# Shaping a minibinder for ribosome-binding factor A

A phenylalanine projects from a helix of the target, alphaproteobacterial ribosome-binding factor A, offering an aromatic surface among largely polar neighbours. An 81-residue helical minibinder is modelled against this site.

Target sequence: MKRNIKEPSSRQLKVGENLRKAISFLLQNHSFHNPIIDKSSILVSEVKISPDLSNASVYISTLGGLNNSQELIYALNNSFKPLKGPLTRELKLRRAPNLTFMLDDSFERQVYIDNLIENAKK

Starting binder: QEEEEEDSLSPELMRRYMKDMIRYLRRLLREVERAAGNPEALRAAKRKALVAAANFRNIFGDDEDALEIVRGFLRRVEAVQ

Backbone model:
């Protein structure tokens, strides 16, 4: 039961973290047979899940510009529809959350990517 | 009540993720090495490798042995000219 709090619960945070890991793995290692997705360098920055665990917002970033960002988001939302059930089953969730992919163009995520590049120069 | 650690990522699943992602990192390192001497191709290959390293850290960031693997990978990627 939701406690009517504005902050995410411990369970929301844990499920969000598990979804982030599984989606990150799939984006790199699953062949979507969609050149827009397969040619993109996609990083999952955050997964926010609703209190009842029925909806998950998946925030992604890309390297190399976002000239067709609407097209990428549309492709992702369609390509994960058939994976939603298997993903939920693999994670042993009681319900299949709806996944909605969104661009994360926040300054903090760009700084994270820049720092990763800088650390690689060590 | 049921805790997330019982209903979430099993050690077996995490081992499979690790194995497959390390294989992918090795493929990317070979791609970077093949791009040596071609500046545009090298930049693209390194960028792809950096994103893969970030995703690896996103999954295994609390595993010290895994972090050492990704650091070694990144040093090798950076070394290619």
């Amino acid at each position: 039961m939701k406690r009517n709090i504005k902050e995410p619960s411990s369970r929301q945070l844990k499920v969000g973290e598990n979804l982030r890991k599984a989606i990150s793995f799939l984006l790199q290692n699953h062949s979507f047979h969609n050149p827009i997705i397969d040619k993109s360098s996609i990083l999952v920055s955050e997964v926010k899940i609703s209190p009842d665990l029925s909806n998950a917002s998946v925030y992604i970033s890309t390297l190399g510009g976002l000239n067709n960002s609407q097209e990428l988001i549309y492709a992702l939302n369609n390509s994960f529809k058939p994976l939603k059930g298997p993903l939920t089953r693999e994670l042993k969730l009681r319900r299949a959350p709806n996944l909605t992919f969104m661009l994360d163009d926040s300054f903090e995520r760009q700084v994270y990517i820049d720092n990763l590049i800088e650390n690689a120069k060590k | 009540q049921e805790e997330e650690e019982e209903d979430s990522l099993s050690p077996e699943l995490m081992r499979r993720y690790m194995k497959d992602m390390i294989r992918y990192l090795r493929r990317l390192l070979r791609e970077v090495e093949r791009a040596a001497g071609n500046p545009e191709a090298l930049r693209a290959a390194k960028r792809k490798a950096l994103v893969a390293a970030a995703n690896f850290r996103n999954i295994f960031g609390d595993d010290e042995d895994a972090l050492e693997i990704v650091r070694g990978f990144l040093r090798r990627v950076e070394a290619v000219q």

Every structure and outcome here is computed, so treat effects on binding as plausible estimates that nobody has measured. Each mutant is compared with the working design, the best so far, and its substitutions are kept only where stated.

## Leu50Ile + Ala52Leu

Binder Leu50 rests on target Ile117, and Ala52 grazes target Gln28. What does reshaping one and enlarging the other do?

Prediction: The mutant ranks lower. Ile50 adds target Leu63 and Leu52 leans on Gln28, gains that leave the decline unexplained.

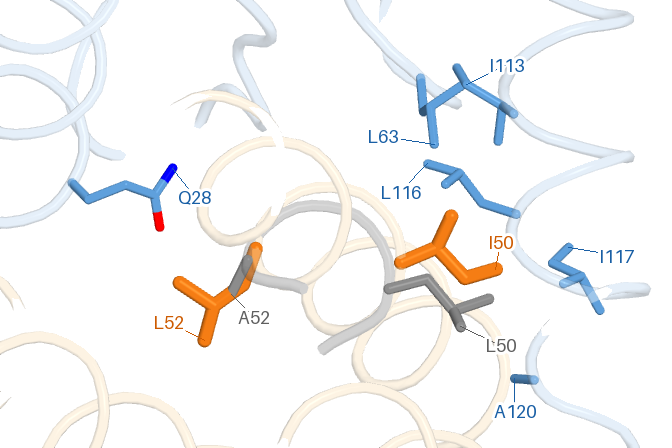
Leu50Ile + Ala52Leu near target Gln28, Leu63 and Ile117, with old side chains gray, new ones orange and target residues blue. Here and below, any dashes link polar atoms that lie close in one sampled model; the text counts only contacts that most of the models share.

## Arg47Ile + Lys48Arg

Arg47 lies against target Leu63, while Lys48 brushes target Ser41. Do these basic side chains matter?

Prediction: The ranking hardly moves. Ile47 meets target Ala120 instead, and Arg48 remains peripheral.

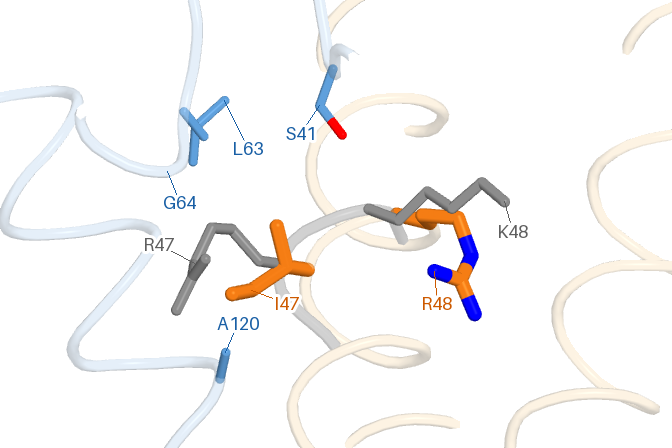
Arg47Ile + Lys48Arg with target Ser41, Leu63 and Ala120.

## Glu2Ile + Asp7Gly

Neither acidic loop residue holds a steady target contact. Can replacing them make a difference?

Prediction: The modelled interface improves, and both substitutions are kept. Ile2 stays free, but the Gly7 backbone hydrogen-bonds to target Asn18 and the Leu91 backbone. Binder Glu6 also engages target Leu53 and Arg94. Glycine's flexibility may let the loop settle against the target.

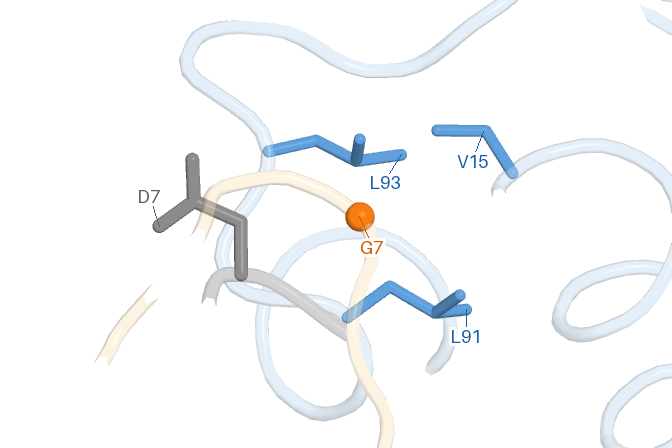
Asp7Gly near target Val15, Leu91 and Leu93, with the old binder laid onto the new pose.

## Ser8Glu + Tyr17Phe + Ala52Ser + Arg71Gln

Tyr17 contacts target Ala22 and Phe25 and hydrogen-bonds to Glu90. Binder Arg71 meets target Asn119, while Ser8 and Ala52 only skim the surface. How does this combination fare?

Prediction: It is predicted to weaken binding. Glu8 forms a salt bridge with target Lys14 and Ser52 bonds to target Gln28, but Phe17 loses Glu90 and Gln71 disengages. The missing tyrosine hydroxyl is one possible cause.

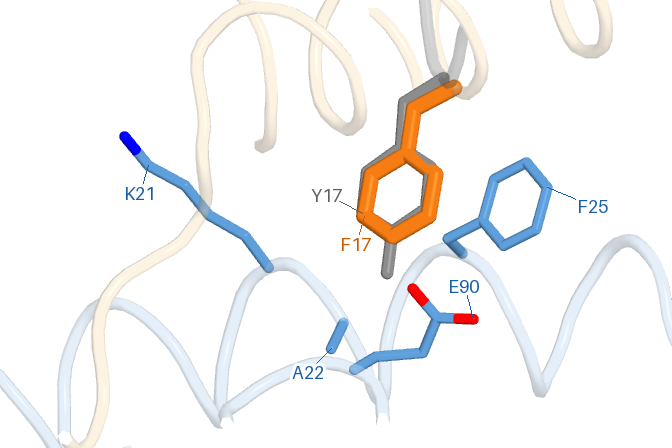
Tyr17Phe beside target Ala22, Phe25 and Glu90.

## Tyr17Lys + Leu50Ala

Tyr17 spans target Ala22, Phe25 and Glu90, while Leu50 now just grazes target Ile117. What follows with lysine and alanine?

Prediction: The mutant ranks far lower. No reliable bound arrangement emerges, perhaps because the aromatic ring is gone, although Ala50 may contribute.

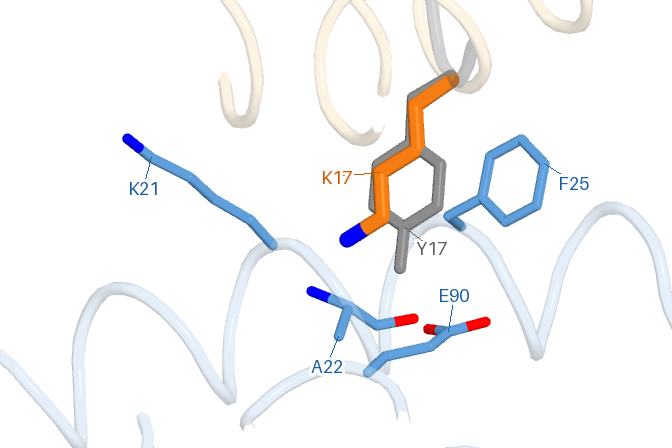
Tyr17Lys laid onto the earlier pose, near target Phe25 and Glu90.

## Ala52Arg + Ile59Val

Ala52 skims target Gln28, and Ile59 nestles among target Lys21, Ser24 and Phe25. What happens when one grows and the other shrinks?

Prediction: The modelled interface deteriorates. Arg52 hydrogen-bonds to Gln28, but Val59 retains only Lys21, suggesting that valine is too short here.

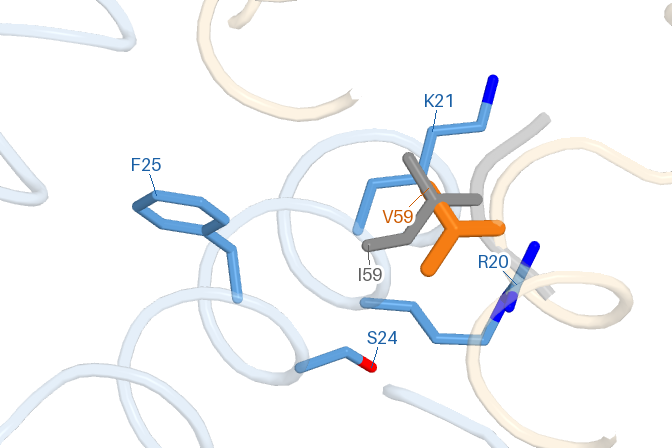
Ile59Val among target Lys21, Ser24 and Phe25.

## Glu5Arg + Ala53Val

Binder Glu5 and Ala53 lightly touch target Leu91 and Leu116, respectively. Do reversed charge and added bulk register?

Prediction: The ranking is about level. Arg5 stays marginal and Val53 finds no steady partner.

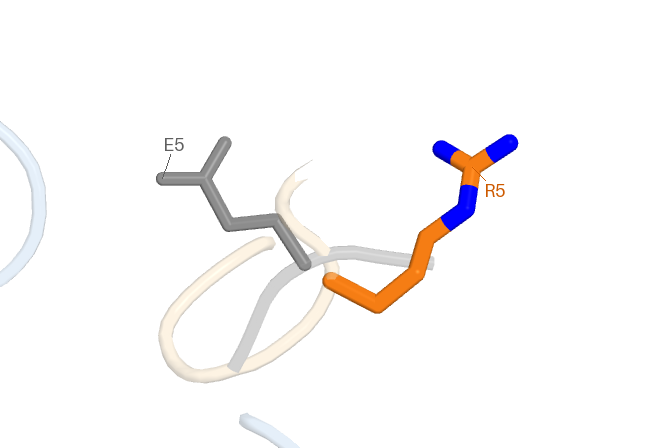
Glu5Arg, with no target residue close enough to draw.

## Ala54Gly + Glu78Leu

Ala54 sits on target Leu43, and Glu78 brushes target Lys121. What comes of removing a methyl group and a charge?

Prediction: This pair ranks lower. Leu78 reaches target Ile117, but Gly54 scarcely meets Leu43 and binder Glu6 loses contacts. Neither substitution can be singled out.

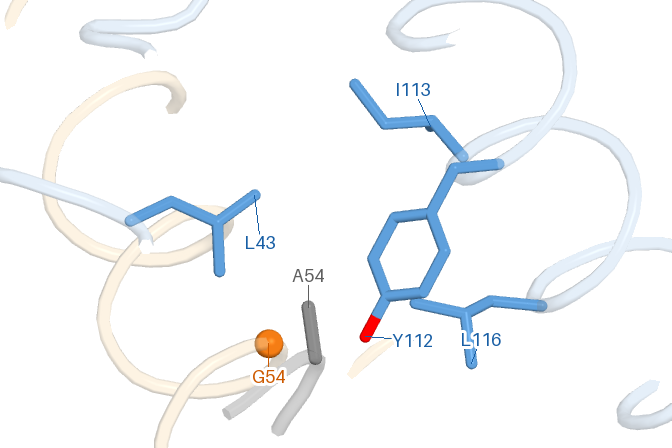
Ala54Gly near target Leu43 and Tyr112.

## Arg47Phe + Val51Ala + Arg57Ala + Glu78Leu

Arg47 bonds to the target's Leu63 backbone, Val51 touches target Ser41 and Leu63, and Arg57 lies on target Tyr112 and Leu116. Glu78 is marginal. How does an entirely nonpolar set compare?

Prediction: It is predicted to strengthen binding and becomes the working design. Phe47 covers Ser41 and Leu63, Ala51 keeps Ser41, Ala57 disengages, and Leu78 grazes target Ala120. A ring may fit well beside a smaller neighbour, though the credit cannot be divided.

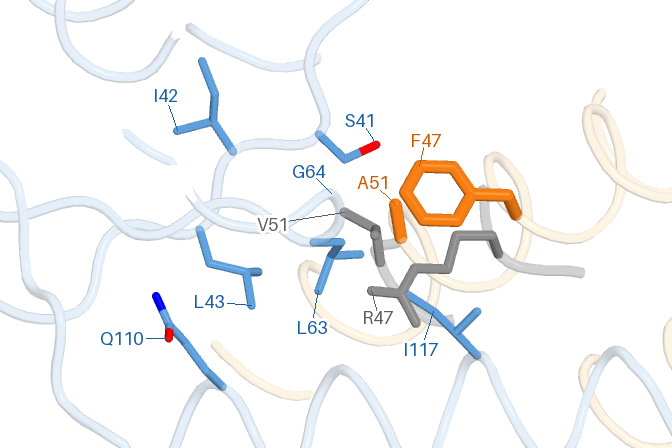
Arg47Phe + Val51Ala beside target Ser41 and Leu63.

## Leu9Ile + Arg16Asp + Phe47Met + Ala52Arg

Leu9 touches target Asn18 and Leu91, Arg16 pairs with target Glu90, Phe47 covers target Ser41 and Leu63, and Ala52 skims target Gln28. What is the net effect of replacing them?

Prediction: The rank changes little. Ile9 keeps its partners, while Asp16 and Met47 lose theirs. Arg52 meets Gln28 and binder Asp62 pairs with target Lys21, possibly compensating.

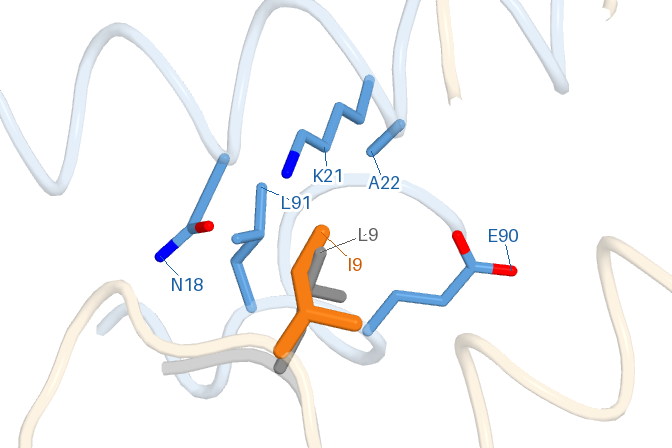
Leu9Ile near target Asn18 and Leu91.

## Leu9Glu + Leu78Ser

Leu9 lies against target Asn18 and Leu91, and Leu78 grazes target Ala120. How do polar replacements fare?

Prediction: Binding is expected to weaken. Ser78 remains peripheral, and Glu9 trades its packing for a salt bridge to target Lys21, probably a poor exchange.

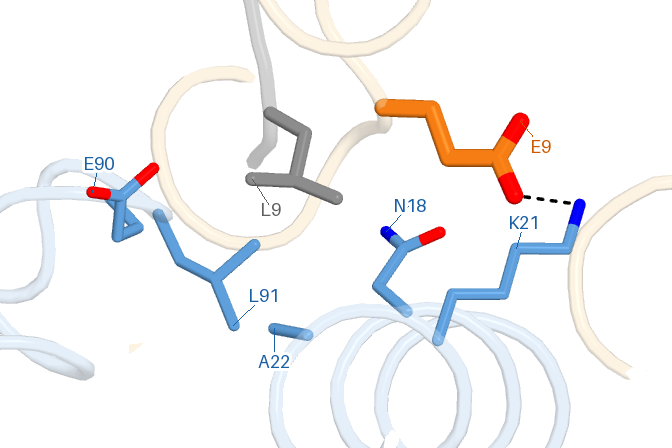
Leu9Glu with target Asn18, Lys21 and Leu91.

## Tyr24Val + Leu50Ile

Tyr24 contacts target Gln28, and Leu50 target Ile117. What do beta-branched side chains change?

Prediction: The ranking holds steady. Ile50 keeps Ile117. Val24 largely withdraws, but binder Met21 reaches Gln28, perhaps filling in.

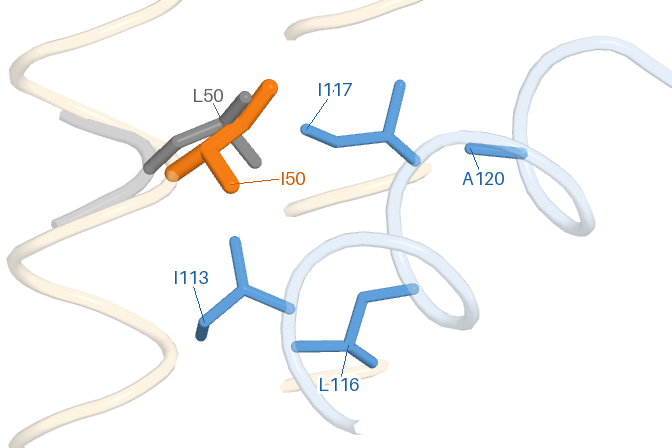
Leu50Ile beside target Ile113 and Ile117.

## Glu4Gln + Leu78Tyr

Glu4 and Leu78 only brush target Lys14 and Ala120, respectively. Do these edges influence the result?

Prediction: There is no clear change. Gln4 has no steady partner, and Tyr78 lies on target Ile117 and Lys121 without evident benefit.

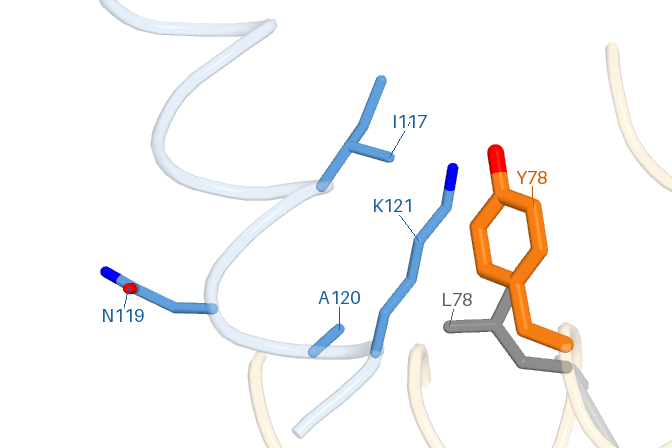
Leu78Tyr near target Ile117 and Lys121.

## Glu3Lys + Glu6Tyr + Leu13Met + Leu50Ile

Glu6 forms salt bridges with target Arg11 and Arg94. Binder Glu3 is free, Leu13 touches target Glu90, and Leu50 target Ile117. How does this less acidic binder compare?

Prediction: The modelled interface deteriorates. Lys3 stays free, and Met13 and Ile50 keep their partners. Tyr6 still touches both arginines but cannot pair with their charges, a likely cost.

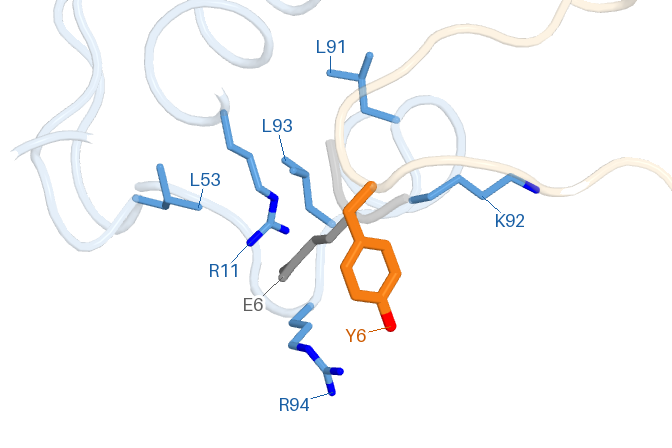
Glu6Tyr among target Arg11, Lys92 and Arg94.

## Ala54Gly + Phe56Tyr

Ala54 rests on target Leu43, while Phe56 has no steady target contact. What does glycine do alongside a new hydroxyl?

Prediction: The mutant ranks higher, and both substitutions carry forward. The Gly54 backbone bonds to target Tyr112, while Tyr56 meets target Phe25 and Gln28 and hydrogen-bonds to Asn29. Since Gly54 also appears in an earlier, lower-ranked mutant, tyrosine may drive the gain, but it is never tested alone.

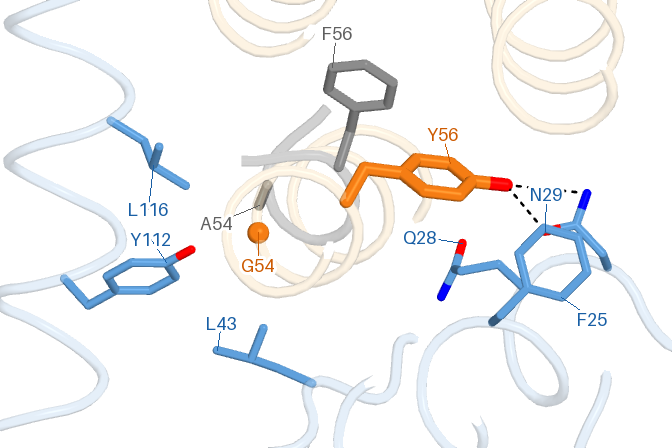
Ala54Gly + Phe56Tyr with target Phe25, Gln28, Asn29 and Tyr112.

## Asp20Tyr + Asn58Trp

Asp20 touches target Phe25, and Asn58 hydrogen-bonds to target Tyr112. What happens with aromatics at both positions?

Prediction: The pair is predicted to weaken binding. Trp58 spreads over target Leu43, Phe107 and Tyr112, but Tyr20 leaves Phe25. That loss, or the cost of accommodating tryptophan, may outweigh the gains.

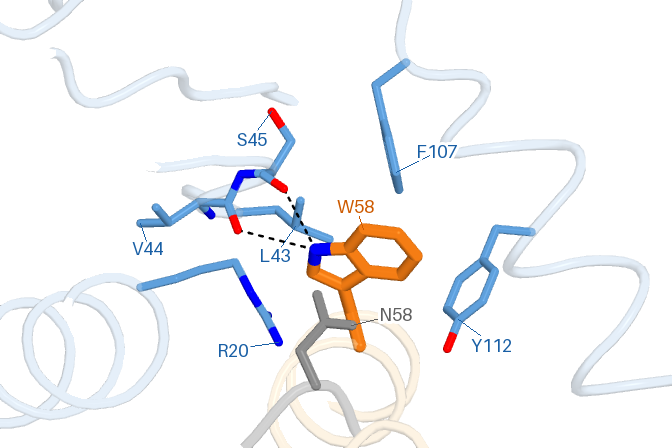
Asn58Trp among target Leu43, Phe107 and Tyr112.

## Leu50Phe + Ala51Phe

Leu50 meets target Ile117, and Ala51 target Ser41 and Leu63. How do adjacent rings suit this surface?

Prediction: The modelled interface deteriorates sharply. The rings add target Ile113, Ile42 and Leu43, yet binder Lys48 loses its backbone bond to Ser41, and Asn55 its packing against target Ser24. The bulk may displace the helix.

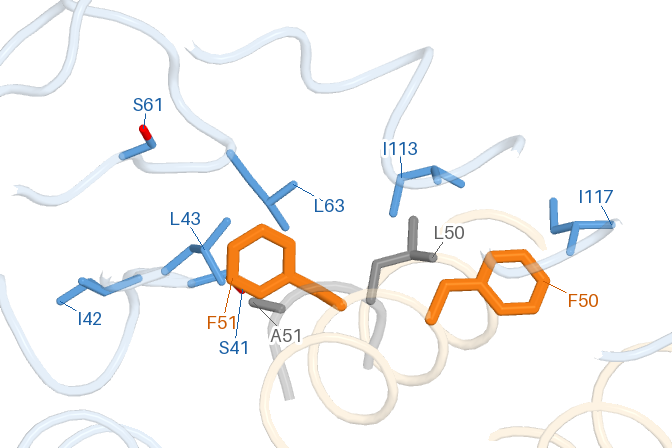
Leu50Phe + Ala51Phe near target Ser41, Leu43, Leu63 and Ile117.

## The resulting design

The best design combines Glu2Ile + Asp7Gly + Arg47Phe + Val51Ala + Ala54Gly + Phe56Tyr + Arg57Ala + Glu78Leu. It ranks far higher than the start, with a confidently predicted interface.

Final sequence: QIEEEEGSLSPELMRRYMKDMIRYLRRLLREVERAAGNPEALRAAKFKALAAAGNYANIFGDDEDALEIVRGFLRRVLAVQ

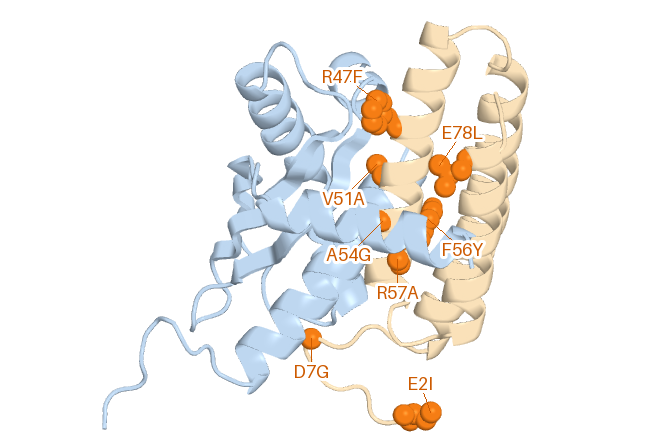
The final complex, with the target pale blue, the binder pale orange and substituted side chains as orange spheres.

## What this target wants

Around target Phe25, the predictions favor tyrosines at binder positions 17 and 56, combining ring packing with hydrogen bonds, and isoleucine at 59. In the binder's loop, they favor an acid at 6 facing target Arg11, glycine at 7 and a branched hydrophobic residue at 9.

Along the binder's second helix, the favored arrangement has phenylalanine at 47, leucine or isoleucine at 50, and small residues at 51 and 54. Asn55 bonds to the target backbone at Ile42 and Val44, and Asn58 to target Tyr112.

The predictions discourage stripping the ring from 17, charging 9, removing the acid at 6, shortening 59, and pairing aromatics at 50 and 51 or at 20 and 58. Because every mutant combines substitutions, each preference remains an inference.